The target is a barnase inhibitor from Anaerolineales.

Target sequence, possibly one domain of the protein: MKEIQIDTTKIHDGPSFHEIFKDAFGFPDYYGANMDAWVDCMSCLSDPLSGMRKITLEPGKSLTIKLLQTADFMKRCPQQFLSLVECSAFVNQRFPEPLLHFLFV

Starting minibinder: MNKEERIRRTKRYLVKIFKSLNLKEGENFEKEAKEGLKVLIYYLEPAFPKEEIEKLAEEILKEIKKQ

Predicted complex (target, then binder):
Amino acid sequence: MKEIQIDTTKIHDGPSFHEIFKDAFGFPDYYGANMDAWVDCMSCLSDPLSGMRKITLEPGKSLTIKLLQTADFMKRCPQQFLSLVECSAFVNQRFPEPLLHFLFV
Amino acid sequence: MNKEERIRRTKRYLVKIFKSLNLKEGENFEKEAKEGLKVLIYYLEPAFPKEEIEKLAEEILKEIKKQ
């Protein structure tokens, strides 16, 4: 099980959400900064040819995303939080076992 | 859609997406989650009365904790 921390205190809108995730995961420079692109990038974490530069998962392994200050994030950015969780479900539906797990802090 | 149906839809939706996260619980998260859920419910259904939002947030939190 691999783990990554996301400090949500710097997320306040769509652009900041995408910037934080791009930087944390090392999304490709051509990242489109939209939720379809987010789903595609997150679905490719175990693909070594994906262009991910920071996080790579072994086949069959999962990722725990530790969201720091989650309750504050839910209150500050309900739309971004809902988009995150909906799109995480879309990612997980692509796999026989869930790829993404969350720890709310 | 009538009020009862909107309540059931909102409850089903939020329970479904929170359970899909495969959450690991921290000791103090439960208190903070209720306040966050109230904000999410208001965002989704701004016409709901405050008492309904409170009741629904508690119901959702209980369902999320069921295995």

All structures and binding changes here are computed predictions, not experimental observations.

The first variant, Lys24→Pro, is predicted to be very damaging. In the starting design, this binder loop residue hydrogen-bonds to target Thr64 and pairs backbone to backbone with target Phe102. Proline has neither lysine's amino group nor a backbone NH, which may matter in this parent, but the variant cannot be placed reliably on the target.

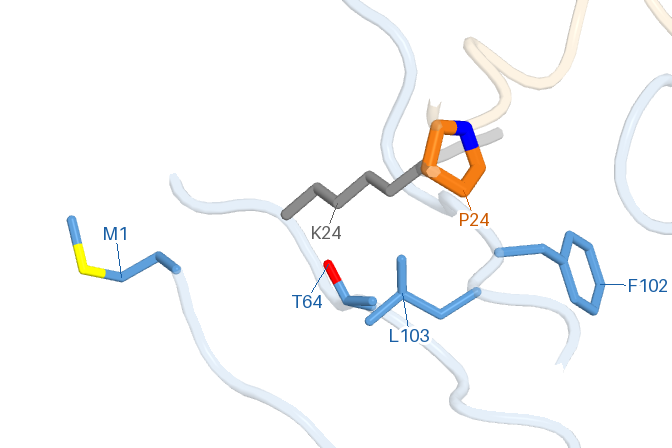
Lys24→Pro near target Thr64, Phe102 and Leu103, with the old side chain gray, the new one orange and target residues blue. Only one of the repeated predictions is pictured each time, with dashes for its possible hydrogen bonds; the discussion ignores those that don't recur across predictions.

Leu14→Ile + Leu21→Met leaves computed binding essentially unchanged. Binder position 14 gives up only a marginal contact with target Leu82. Met21 lies against target Val85, Ser88 and Phe102 just as leucine does, suggesting that a flexible hydrophobic chain can do the same job. The parent stays.

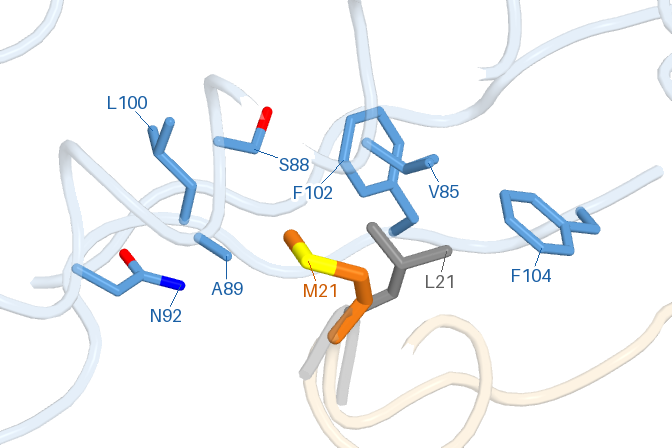
Leu21→Met with target Val85, Ser88 and Phe102.

With Gly36→Ile, predicted binding is reduced. The glycine, in the binder's second helix, only grazes target Met74 and Lys75. Isoleucine reaches target Thr70, Met74, Phe81 and Phe104, but binder Phe18 and Phe29 lose contacts with that same patch. The added bulk seems to displace its neighbors.

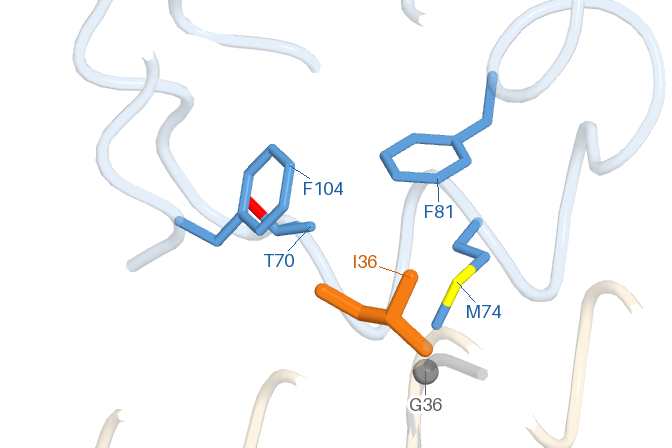
Gly36→Ile with target Thr70, Met74, Phe81 and Phe104, the old binder overlaid on the new pose.

Computed binding also goes down with Gly36→Leu. Leucine meets target Thr70, Met74 and Phe104, while binder Phe29 loses target Thr70 and binder Val39 loses target Lys75 and Pro78. Two differently branched side chains now point to a shortage of room, and glycine remains.

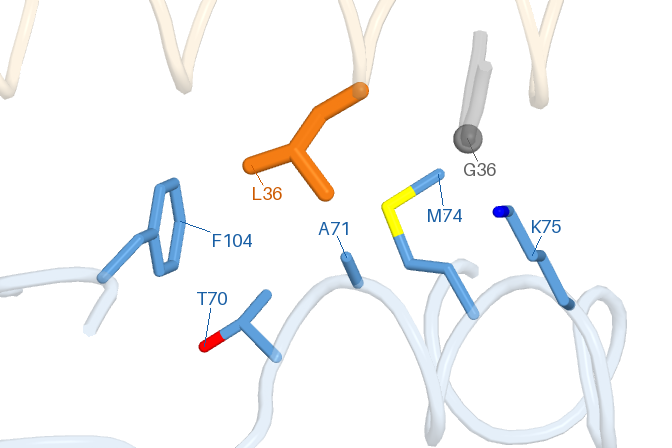
Gly36→Leu with target Thr70, Met74 and Phe104.

Asn22→Ala + Glu32→Gln is predicted to be advantageous and becomes the parent. Binder Ala22 keeps the loop against target Pro98 and His101 and adds a backbone hydrogen bond to the strand at Phe102. Binder residue 32, now uncharged, moves from target Ala71 to Phe104, and binder Ser20 gains target Ala89 and Asn92. Closer strand pairing or a neutral group beside an aromatic ring could help, but the two effects cannot be separated.

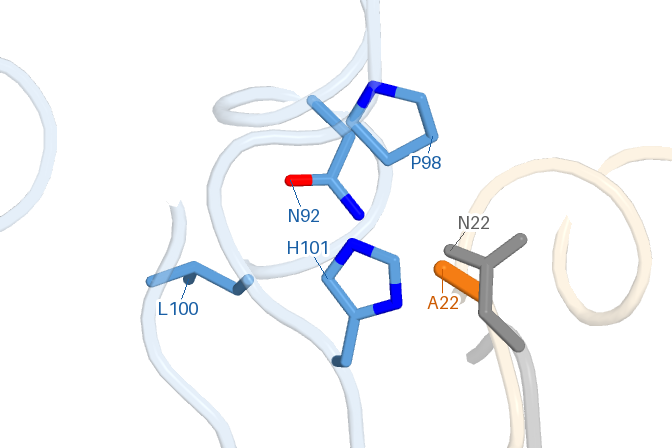
Asn22→Ala with target Asn92, Pro98 and His101.

Gln32→Met + Gly36→Glu sharply reduces predicted binding, and no dependable complex emerges. In the parent, binder Gln32 rests on target Phe104, and Gly36 lies just within reach of target Met74 and Phe81. A carboxylate would plausibly suit that tight, oily space poorly, though the methionine may contribute too.

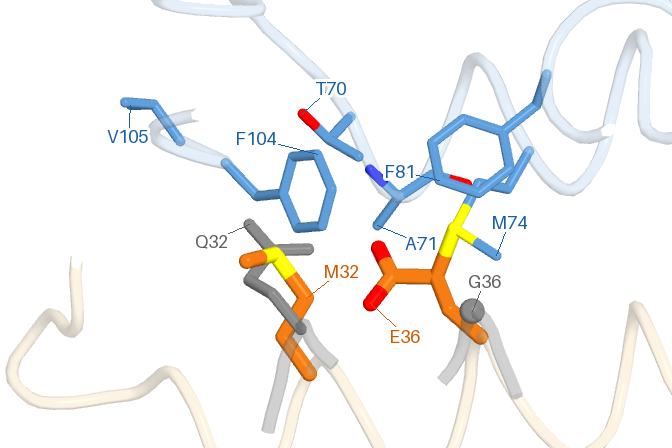
Gln32→Met + Gly36→Glu with target Met74, Phe81 and Phe104.

Ala22→Gly + Leu40→Ile is predicted to be tolerated, with no real gain, so the parent is kept. Binder Gly22 loses alanine's packing against target Pro98 and His101, but keeps the backbone bond to Phe102 and adds one to His101. Binder Ile40 covers target Phe81 and Leu82 as leucine does. Backbone bonding at 22 and hydrophobic bulk at 40 appear to be what count.

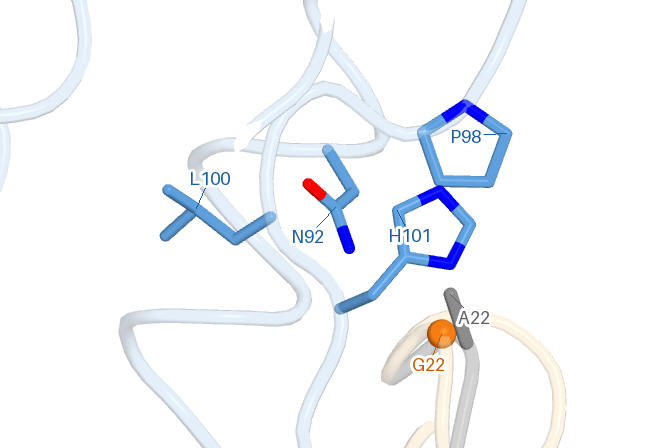
Ala22→Gly with target Pro98 and His101.

Computed binding falls steeply with Lys16→Arg + Leu21→Tyr. Binder position 16 loses only a faint contact with target Gln93. Tyr21 retains target Val85 and Phe102 and even hydrogen-bonds to the Val85 backbone. Next door, however, binder Ala22 loses its bond to target Phe102, and binder Leu23 leaves target Phe104. The ring may be prying the loop off the strand.

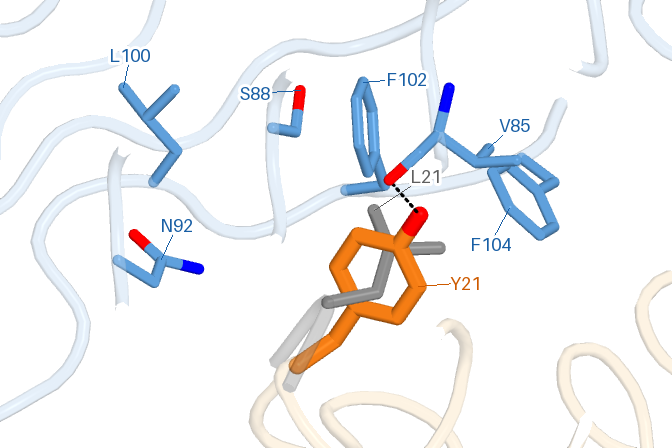
Leu21→Tyr with target Val85, Phe102 and Phe104.

Ala22→Val + Ala33→Gly is predicted to be strongly damaging. Binder residue 22 abandons target Pro98, His101 and the Phe102 backbone bond, landing against Phe104 instead. Binder position 33 has no consistent target contact in either form. Valine's branching may shift the loop, and glycine may loosen the second helix.

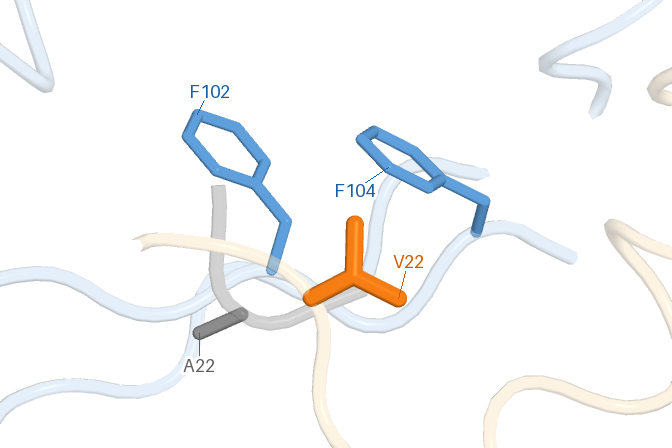
Ala22→Val with target Phe102 and Phe104, the old binder overlaid on the new pose.

Ala33→Ser alone lowers computed binding. Neither side chain makes lasting contact with the target, and the loss of binder Lys24's contact with target Leu103 explains little. Alanine favors helices more than serine or glycine does, so it may be supporting the binder's own fold.

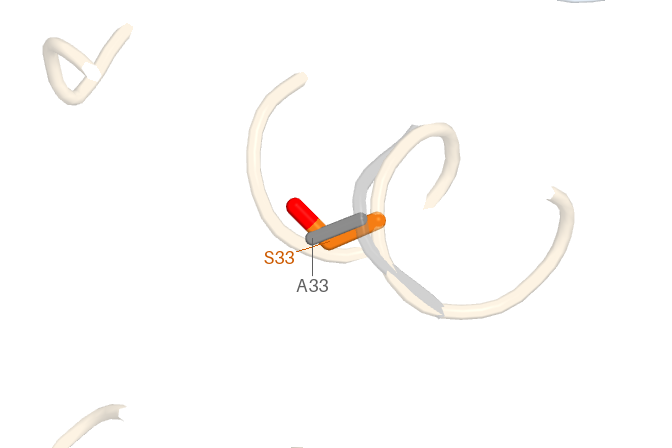
Ala33→Ser, with no target residue close enough to draw.

Predicted binding improves with Tyr13→Arg, which is carried forward. In the binder's first helix, tyrosine leans on target Glu86 and hydrogen-bonds to it. Arginine forms a salt bridge instead, probably a better match for the negative charge. Binder Gln32 also gains a hydrogen bond to the target Phe104 backbone, and binder Leu44 contacts target Leu82.

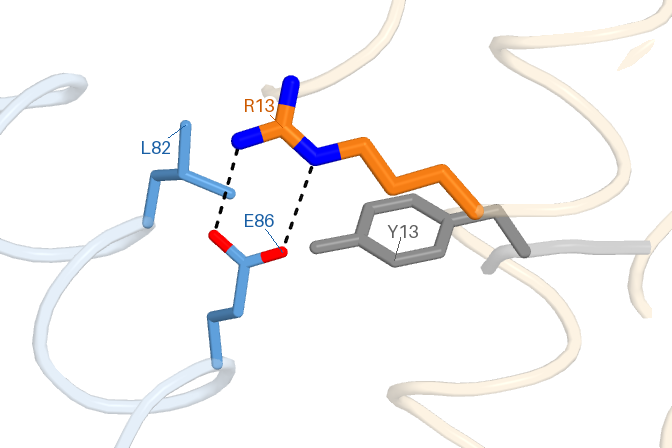
Tyr13→Arg with target Leu82 and Glu86.

For Leu40→Ala + Tyr43→Phe, computed binding goes far down. Binder Leu40 covers target Phe81 and Leu82, whereas alanine hardly reaches Leu82. Binder Phe43 keeps tyrosine's contacts with target Gln79 and Leu82 but loses Pro78. Both substitutions thin the cover over one target helix, and either could be responsible.

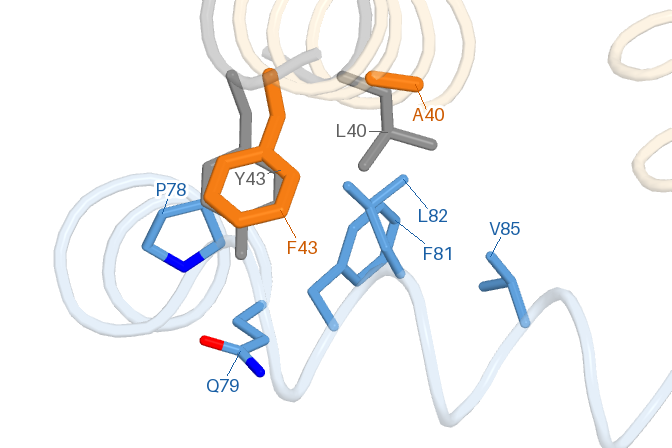
Leu40→Ala + Tyr43→Phe with target Pro78, Gln79, Phe81 and Leu82.

Arg13→Tyr + Lys16→Ile is predicted to be damaging. The salt bridge to target Glu86 reverts to a hydrogen bond, while binder residue 16 only skims target Gln93 either way. This mirrors the earlier gain from arginine and supports a positive charge at 13.

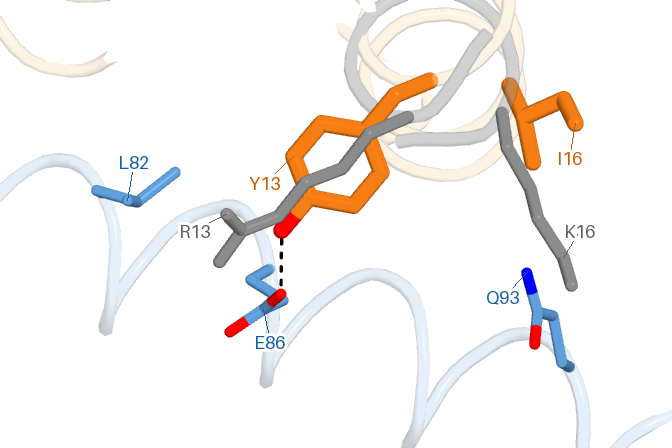
Arg13→Tyr + Lys16→Ile with target Glu86 and Gln93.

Ile17→Leu greatly reduces predicted binding. Isoleucine, in the binder's first helix, sits against target Val85 and Glu86, but leucine keeps only Glu86. Binder Ser20 and Gln32 also lose hydrogen bonds to the target. As the side chains are isomers, shape is the likely cause: branching near the backbone seems to fit Val85.

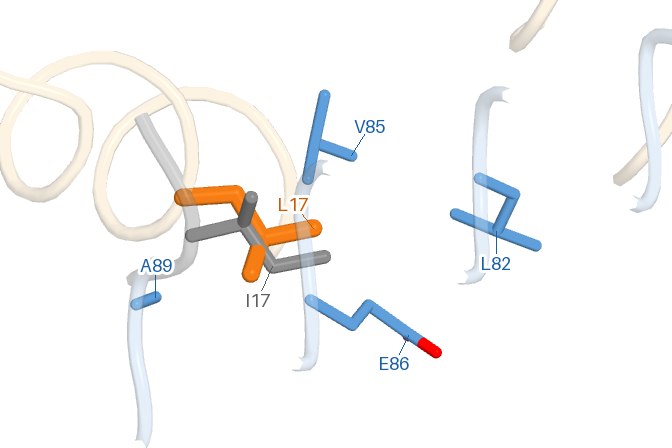
Ile17→Leu with target Val85 and Glu86.

Gly36→Ser + Leu40→Ala brings a large drop in computed binding, and the binder's position becomes uncertain. The pair adds a polar group near target Met74 and Phe81 and removes the leucine that covers Phe81 and Leu82. Both positions have featured in earlier losses, so neither can be singled out.

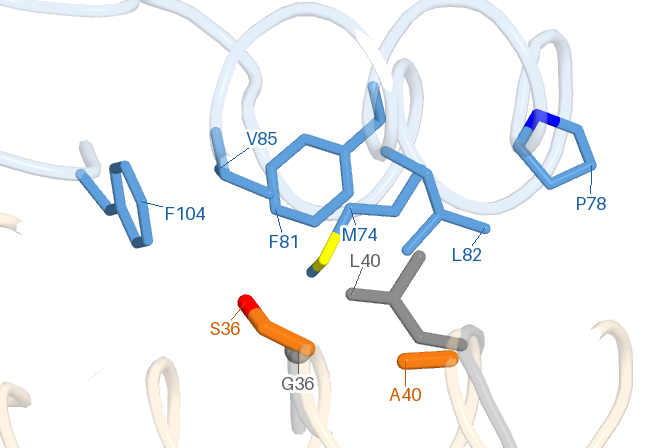
Gly36→Ser + Leu40→Ala with target Met74, Phe81 and Leu82.

With Ser20→Asn + Lys24→Pro, computed binding goes up, giving a new parent. Binder Asn20 keeps serine's contacts with target Ala89 and Gln93 and its backbone bond to Asn92, but not the hydrogen bond to Gln93. Binder Pro24 touches only target Leu103, giving up Thr64, His101 and the Phe102 backbone bond. The contacts do not explain the gain. Proline is predicted to be very damaging in the starting design, so context evidently matters; perhaps it can stiffen a loop that the intervening substitutions have already seated.

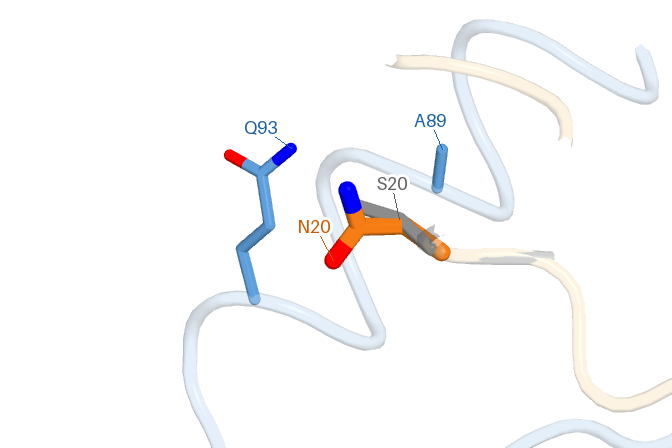
Ser20→Asn with target Ala89 and Gln93.

Phe29→Met is predicted to be advantageous and is kept. Phenylalanine, in the binder's second helix, touches only target Leu103, while methionine reaches both Leu103 and Phe104. Binder Gln32 loses its hydrogen bond to the Phe104 backbone, but the flexible chain may follow the strand well enough to compensate.

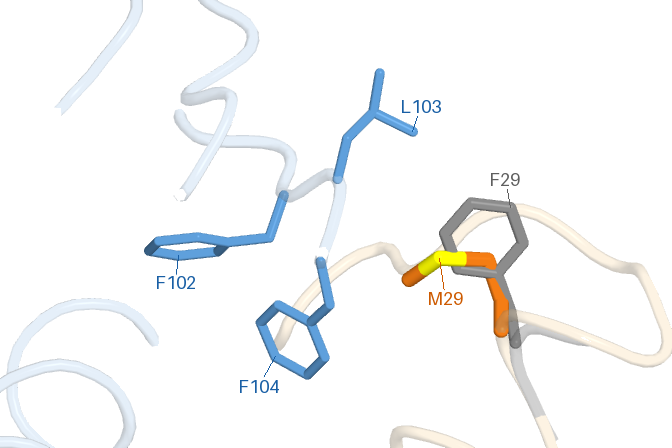
Phe29→Met with target Leu103 and Phe104.

This variant is the best overall, with a confidently modelled interface and much better predicted binding than the start. It carries Tyr13→Arg + Ser20→Asn + Asn22→Ala + Lys24→Pro + Phe29→Met + Glu32→Gln.

Final sequence: MNKEERIRRTKRRLVKIFKNLALPEGENMEKQAKEGLKVLIYYLEPAFPKEEIEKLAEEILKEIKKQ

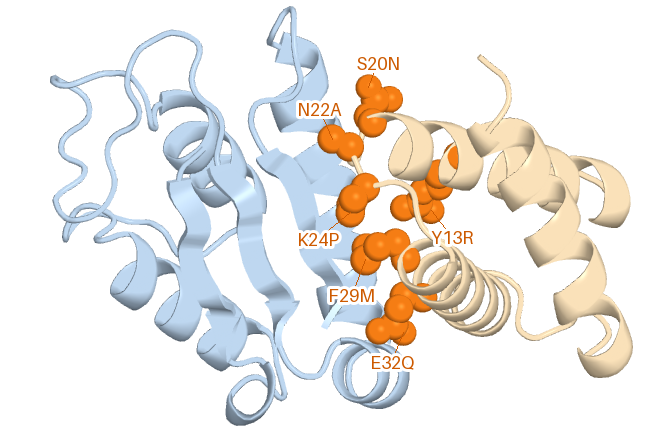
The final complex, with the target pale blue, the binder pale orange and side chains that differ from the start as orange spheres.

Against this target's helices, the predictions favor arginine at binder position 13 for Glu86, isoleucine at 17 for Val85, and leucine or isoleucine at 40 for Phe81 and Leu82, flanked by binder Tyr43 and Leu44. Against the target strand from His101 to Phe104, they favor leucine or methionine at binder position 21, alanine or glycine at 22, methionine at 29 and, less certainly, glutamine at 32. Pro24 is favored only in the later design, alongside Asn20.

The predictions argue against replacing binder Gly36 or Ala33, and against leucine at 17. Tyrosine at 21, valine at 22 and alanine at 40 also look best avoided, though each appears only in paired substitutions.